Tuning a minibinder against the copper resistance protein NlpE

The surface this binder covers on NlpE, a copper resistance protein from Bacteroidota, is built mostly from beta strands. A patch of hydrophobic side chains lies beside a polar stretch of serine, threonine and asparagine, with charged residues and loops around the edge.

The target sequence is: MKTQILASALALTLLISCNKKDDNKRPIDTAAPEATAMVNSKSCYQYASDKDTVSMTLAMSANNANGELIYKLAEKDRNTGTFSGTFIGDTLFADYTFDSEGTSSVREAVFLKSGDKLIEGNGEMEERSNKMCFKNPKKISFDSATIVLVKEDCR

The starting binder, 69 residues long, is: QDEFQQEVFEEIAEEFFEARRDYQEKAGGDNDYFDPNNPAYQKFQEELSEEFQEEYEEFKEEWEKRRRQ

Modelled complex:
Amino acid sequence: MKTQILASALALTLLISCNKKDDNKRPIDTAAPEATAMVNSKSCYQYASDKDTVSMTLAMSANNANGELIYKLAEKDRNTGTFSGTFIGDTLFADYTFDSEGTSSVREAVFLKSGDKLIEGNGEMEERSNKMCFKNPKKISFDSATIVLVKEDCR
Amino acid sequence: QDEFQQEVFEEIAEEFFEARRDYQEKAGGDNDYFDPNNPAYQKFQEELSEEFQEEYEEFKEEWEKRRRQ
């Protein structure tokens, strides 16, 4: 399992270079997510049980994702906020900025897209510079997720 | 290809989050480091996304080659 991507070091050196592409047209049918103008795909997702809801709006521009995310969990304070991040493959890696009990906080979040579902990833977290971060991102798990958001119509 | 997705996740997640943490630290005491309307964040997000999409595609290509051996 120790597959090393030799390009990872080279990719870091290329991050500084502007990758300029000259697009006369925006082919949409190529299956690869491409930036289409500012018209982002917009989707809504919800998890609901008898006592809990989690609601997300998701706006995409190419692989970049932004939106609102609200946790209304019966045993916990309501979290209301926004996230911003990027899909790499089927996984959304994001930062979630939210209010809880009148205090603003930031934490890392991951979601695995599987069909019309977004499965929340779980892992041990620790505080770094006023942000709650995954302590070991390689150990984030989706297998025992309680929160699985399902795509629905937006209103 | 669950094994492929797991290897991609394990190889990429730490690097991707570290890059975002580094951006946050360099932004300094501003609460809006991840605001999609912030031009500095927009530029960072575009560049980071492009880099990691390229890394993902290269890893995927190598994975597919290895499978055919």
């Amino acid at each position: 399992m120790k597959t090393q991507i030799l390009a990872s070091a080279l990719a870091l050196t290329l991050l500084i270079s502007c990758n300029k592409k000259d697009d006369n047209k925006r082919p949409i049918d190529t299956a690869a997510p491409e930036a289409t103008a500012m018209v982002n795909s917009k989707s809504c997702y919800q998890y609901a049980s008898d006592k809990d809801t989690v609601s997300m709006t998701l706006a995409m521009s190419a692989n970049n994702a932004n939106g609102e995310l609200i946790y209304k969990l019966a045993e916990k304070d309501r979290n209301t906020g926004t996230f911003s991040g990027t899909f790499i493959g089927d996984t959304l890696f994001a930062d979630y900025t939210f209010d809880s009990e009148g205090t603003s906080s930031v934490r890392e979040a991951v979601f695995l897209k599987s069909g019309d579902k977004l499965i929340e990833g779980n892992g041990e977290m620790e505080e770094r510079s006023n942000k709650m971060c995954f302590k070991n991102p390689k150990k984030i798990s989706f297998d025992s997720a309680t929160i699985v958001l399902v795509k629905e119509d937006c209103r | 290809q669950d094994e492929f997705q797991q290897e991609v996740f394990e190889e990429i997640a730490e690097e991707f989050f570290e890059a975002r943490r580094d951006y946050q630290e360099k932004a300094g005491g501003d609460n809006d480091y991840f605001d999609p309307n912030n031009p500095a964040y927009q530029k960072f997000q575009e560049e980071l996304s492009e880099e990691f999409q390229e890394e993902y595609e290269e890893f995927k290509e190598e994975w597919e080659k290895r499978r055919r051996q």

All structures here are predicted, and every outcome comes from scoring their interfaces rather than from measurement.

The binder's first helix lays F9, F16 and F17 around target F93, while its R20 and R21 form salt bridges with target D95 and E108. After a loop, the second helix runs past target S84, N64 and I88. Each trial mutates the current lead, the best design so far, which is initially this starting binder.

Trial 1 combines F17I and Q45L. Binder F17 rests against target F93, E108, V110, F134 and P137, while binder Q45 touches target N64 and hydrogen bonds to S84 and the G85 backbone. The pair comes out behind in the prediction. The binder shifts, with I17 keeping only target F93 and P137 and L45 merely touching target G85. Either the reduced packing or the lost hydrogen bonds could be responsible.

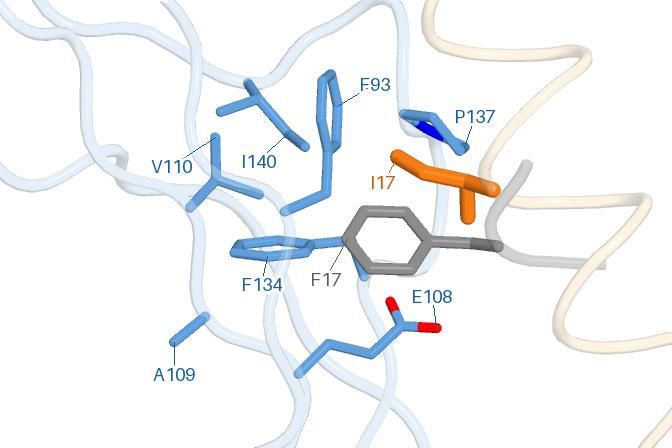
F17I among target F93, V110, F134 and P137, with the old side chain gray, the new one orange and target residues blue. The close-ups each come from a single predicted structure, whose polar contacts are dashed; the discussion ignores those that don't recur across predictions.

Trial 2 makes Y41L and Q45M, replacing two second-helix residues that both hydrogen bond to target S84. This design is predicted to bind more weakly. Neither new side chain holds a lasting contact, and the binder moves. Hydrophobic replacements probably suit this polar stretch poorly.

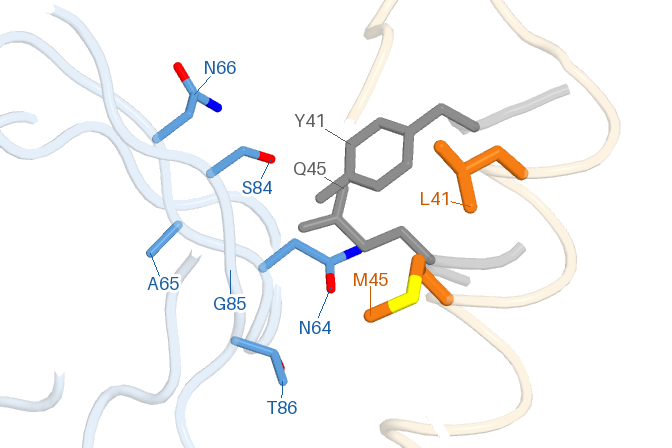
Y41L and Q45M beside target N64, S84 and G85.

In trial 3, Y41R replaces the tyrosine lying on target S84, and E50Q alters a residue with no stable target partner. The result is far inferior by the score. Neither new residue engages the target, and the repositioned binder loses the salt bridge from its E18 to target R128. Flexible arginine may be unable to stand in for the ring, though E50Q is not tested separately.

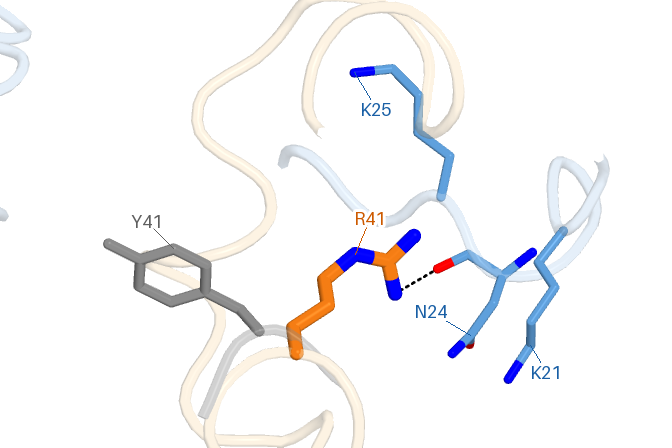
Y41R, with the old binder overlaid on the new pose and target K21, N24 and K25 drawn.

Trial 4 tests F34L in the binder's loop, where phenylalanine leans on target D95. The prediction is essentially unchanged, so the lead stays. Leucine makes the same contact, suggesting that it needs no aromatic ring.

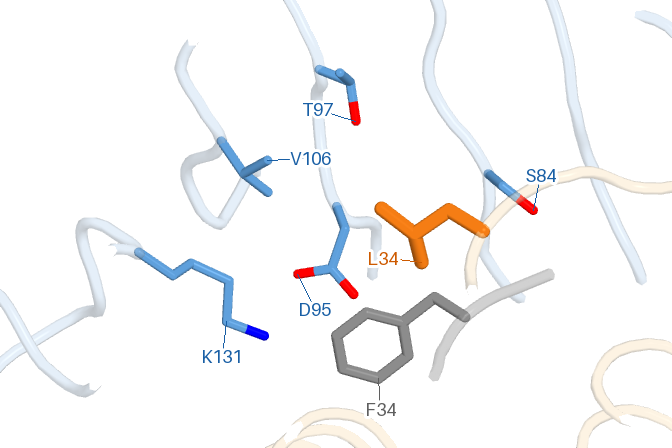
F34L near target D95, T97 and V106.

Trial 5 introduces Q1M at the binder's tip, where glutamine has no regular contact. The design is level with the current lead by the score and is set aside. Methionine reaches target L112 and F142, and binder Q5 gains a hydrogen bond to target D90, yet these additions bring no clear benefit.

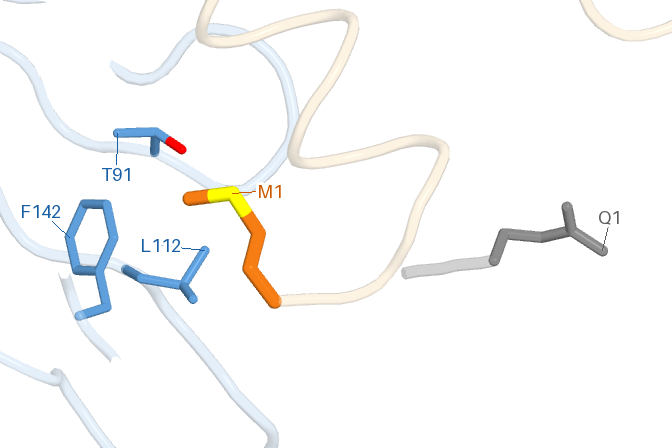
Q1M near target T91, L112 and F142, with the old binder overlaid on the new pose.

Trial 6 pairs Q1M with Q24F, replacing a first-helix glutamine that touches and hydrogen bonds to target K131. The design is predicted to bind more tightly and becomes the current lead, carrying both mutations. Binder M1 repeats its earlier contacts, and F24 lies against target V106 and K131. Since Q1M alone makes little difference, Q24F appears to supply the gain, at least alongside M1, perhaps by covering valine and the hydrocarbon stem of lysine.

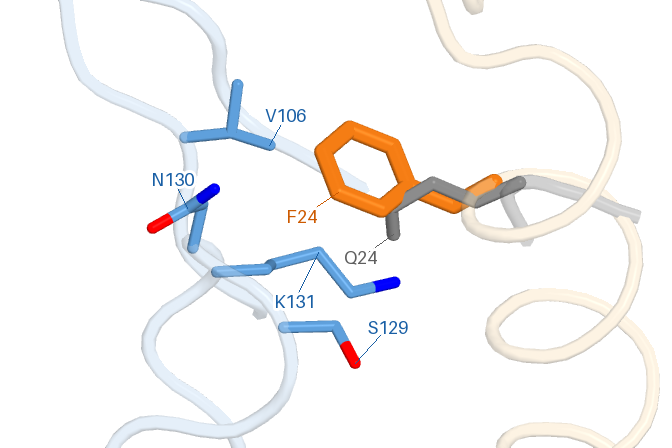
Q24F beside target V106, N130 and K131.

Trial 7 is R21Y. The binder's arginine forms a salt bridge with target E108, hydrogen bonds to the F134 backbone, and touches C133 and the like-charged R128. Predicted binding is about the same, and arginine stays. Tyrosine still contacts target R128 and C133 and hydrogen bonds to S129. Relief from charge repulsion may offset the lost salt bridge.

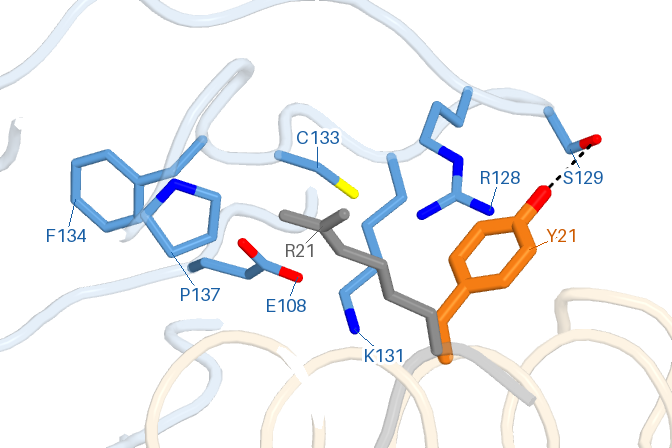
R21Y among target E108, R128, S129 and C133.

Trial 8 brings together F9I and F34L. Binder F9 contacts target T91, F93, I140 and F142, while binder F34 now touches target D95 and V106. The combination comes out ahead in the prediction, and both mutations join the current lead. I9 keeps target F93 and F142, while L34 retains the loop's contacts and adds a hydrogen bond from its backbone to target S84. Binder E14 also gains a salt bridge with target K138. Smaller side chains may let the binder settle better, but neither mutation is tested alone on this lead.

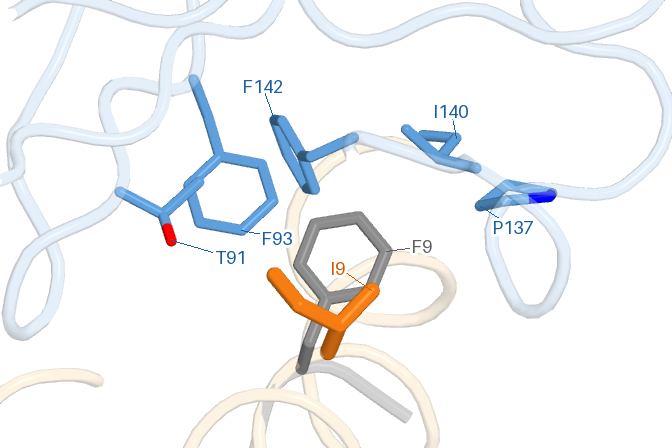
F9I against target T91, F93, I140 and F142.

Trial 9 makes Y41Q and E46D. Binder Y41 now hydrogen bonds to both target S84 and the G85 backbone, whereas binder E46 has no persistent partner. The design is predicted to bind far more weakly. D46 gains a hydrogen bond to target N64, but Q41 loses touch with the target, suggesting that polarity alone cannot replace the tyrosine.

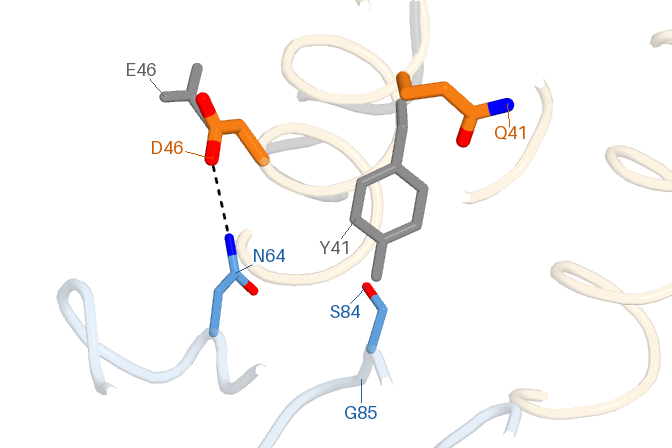
Y41Q and E46D near target N64, S84 and G85.

Trial 10 changes the second helix with Q53L and Y56H. The glutamine touches target N63 and hydrogen bonds to the F87 backbone, and the tyrosine covers target I88 and G89. By the score, this variant is inferior. L53 keeps only target N63, and H56 only target I88. The lost backbone bond, the smaller ring, or both may account for the decline.

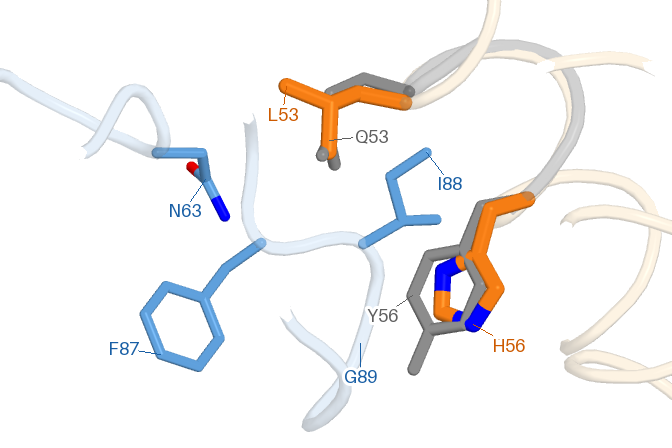
Q53L and Y56H near target N63, F87, I88 and G89, with the old binder overlaid on the new pose.

In trial 11, E14A replaces a glutamate that touches target P137 and pairs with K138, while Y41F removes the hydroxyl beside target S84 and G85. The design comes out far behind in the prediction. A14 still touches target P137 and F41 still rests on target S84, but the salt bridge and the tyrosine's hydrogen bonds are gone. These polar interactions seem to matter, although their shares cannot be separated.

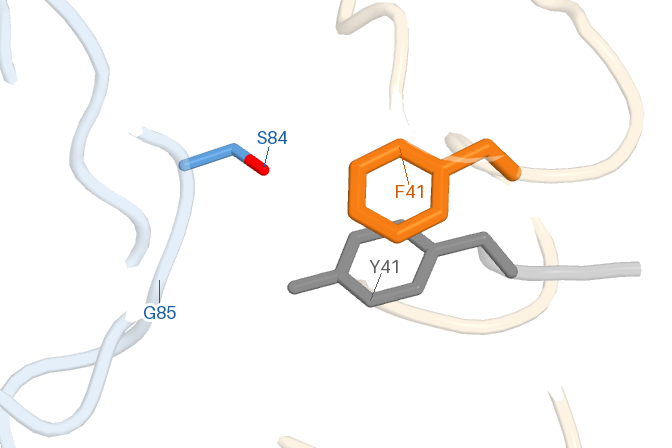
Y41F beside target S84 and G85.

Trial 12 tests F17L alone, at the ring lodged among target F93, E108, V110, F134 and P137. It roughly ties with the current lead in the prediction and is not adopted. The binder shifts, and leucine gives up target V110 and F134 while keeping the others. The contacts do not clearly explain why this costs so little.

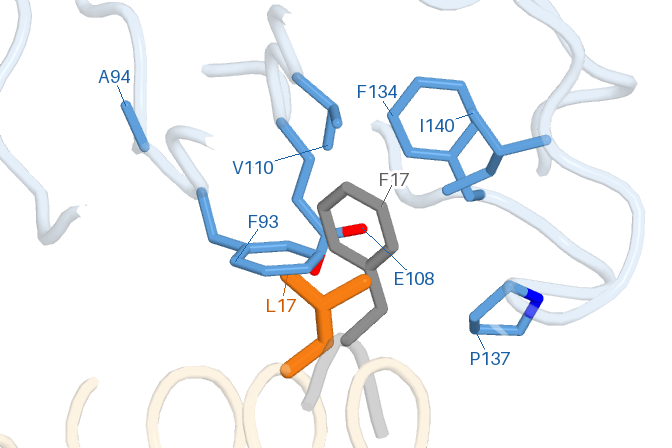
F17L among target F93, E108, V110, F134 and P137.

Trial 13 combines F24A, at the ring touching target K131, with L34M, at the loop residue contacting target S84, D95 and V106. Weaker binding is predicted. In the altered pose, A24 has no lasting contact and M34 keeps only target D95. This fits a benefit from bulk at binder position 24, though the loop mutation may also contribute.

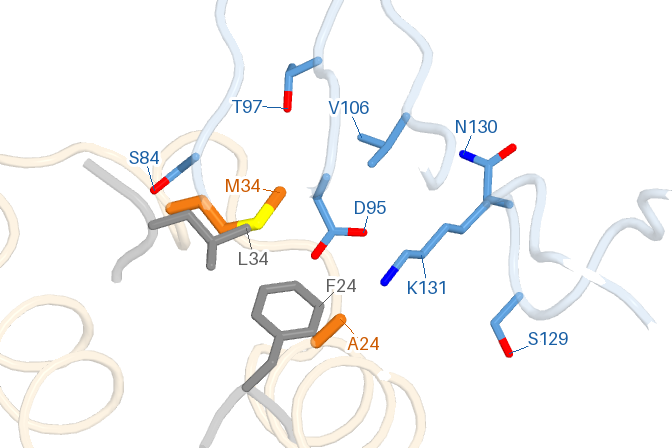
F24A and L34M near target S84, D95, V106 and K131.

Trial 14 makes the single mutation Y41S, exchanging the tyrosine bonded to target S84 and G85 for another hydroxyl-bearing residue. It is inferior by the score. Serine makes no stable contact, and binder Q45 trades its contacts with target N64 and G85 for a bond to S84. The hydroxyl probably needs the ring to carry it to the target.

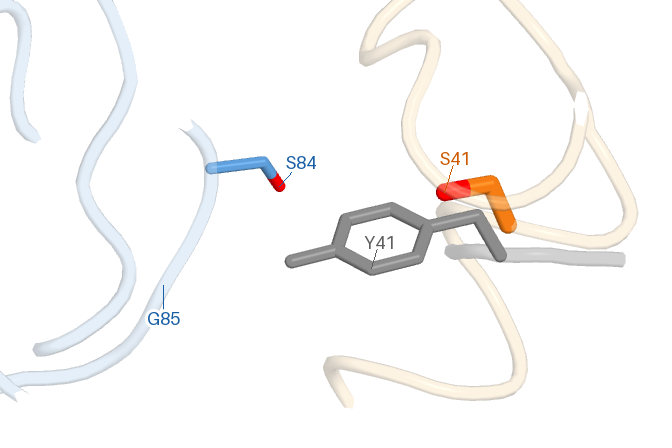
Y41S beside target S84 and G85.

Trial 15 couples G29T, at a loop glycine with no regular target contact, to Y41Q, at the tyrosine on target S84 and G85. The prediction puts it far behind. Neither new residue engages, and as the binder moves, its F24 leaves target K131 and its L34 leaves target D95. Losing the tyrosine is a likely cause, and replacing a flexible glycine may also strain the loop.

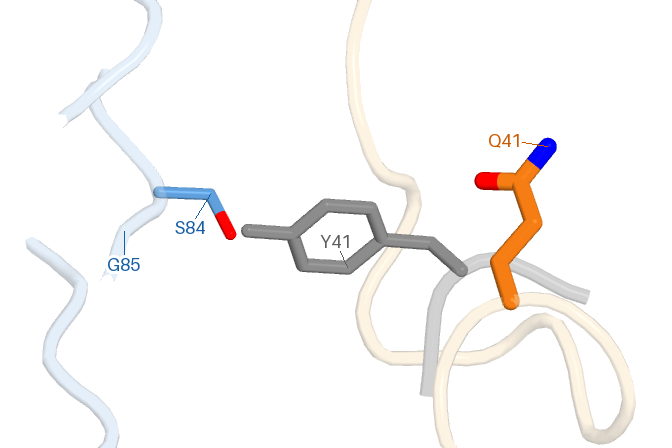
Y41Q beside target S84 and G85.

Trial 16 introduces Q6R in the first helix, where glutamine has no consistent contact with the target. The design is superior by the score and becomes the current lead. Arginine hydrogen bonds to the backbone of target K138 and I140, and binder Q5 regains its bond to target D90. The longer side chain plausibly reaches loop carbonyls that glutamine cannot.

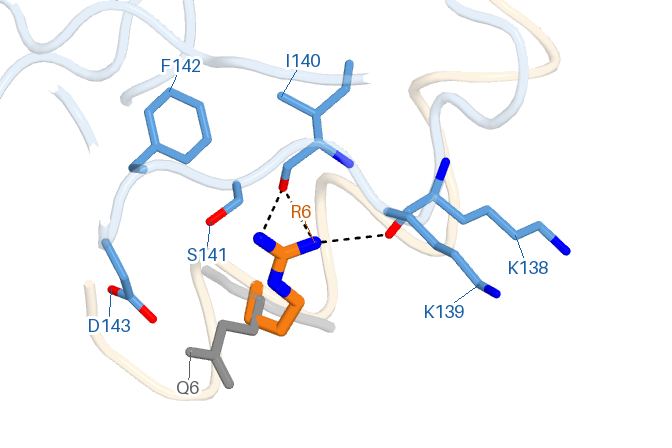
Q6R beside the target segment from K138 to D143.

Trial 17 joins F17L, in the hydrophobic patch around target F93, with Q53N, which shortens the side chain bonded to the backbone of target F87. This design is predicted to bind more weakly. The pose changes, L17 again loses target V110 and F134, and N53 bonds to target N63 instead of F87. Because F17L is tolerated on an earlier lead, the shorter amide is the likelier cause, though it is not tested alone.

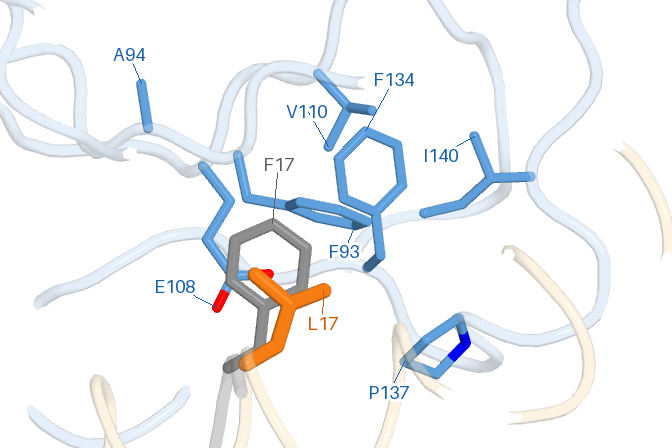
F17L near target F93, V110, F134 and P137.

Trial 18 makes R6F and Q45L. The arginine bonds to the backbone of target K138 and I140, and the glutamine to target S84 and G85. The variant is far inferior by the score. The binder shifts, F6 finds no stable partner, and L45 only touches target N64. Neither side chain can form the former hydrogen bonds, which probably loosens both helices.

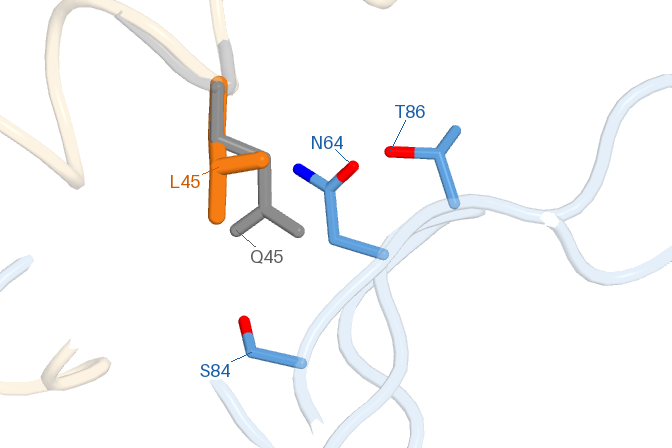
Q45L near target N64, S84 and T86, with the old binder overlaid on the new pose.

The best design overall is the lead from trial 16, carrying Q1M, Q6R, F9I, Q24F and F34L. It is predicted to bind far more tightly than the starting binder, and its interface is modelled with confidence.

Its sequence is: MDEFQREVIEEIAEEFFEARRDYFEKAGGDNDYLDPNNPAYQKFQEELSEEFQEEYEEFKEEWEKRRRQ

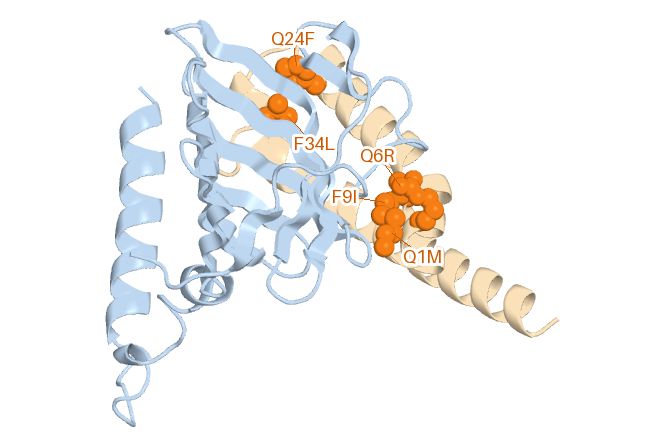
The final complex, with the target pale blue, the binder pale orange and the side chains that differ from the start as orange spheres.

For this target, the predictions favor a hydrophobic first-helix face bordered by well-placed polar groups. Binder F16 and F17 cover the patch around target F93, with I9 alongside. Maximum bulk is not needed everywhere: the best design has isoleucine at 9 and leucine at 34, and leucine at 17 is tolerated as a single change. At the edges, the predictions favor a ring at binder position 24 against target K131 and arginine at 6 reaching the backbone of target K138 and I140. The best design also keeps salt bridges from binder E14, E18, R20 and R21, although tyrosine is tolerated at 21.

On the second helix, the clearest preference is for tyrosine at 41, offering both ring and hydroxyl to target S84, since every variant lacking it falls behind. Glutamines at binder positions 45 and 53 and tyrosine at 56 also appear favored, though that evidence comes from paired mutations. The predictions argue against shortening these side chains or trading their hydrogen bonds to the target's strands for hydrophobic contact alone.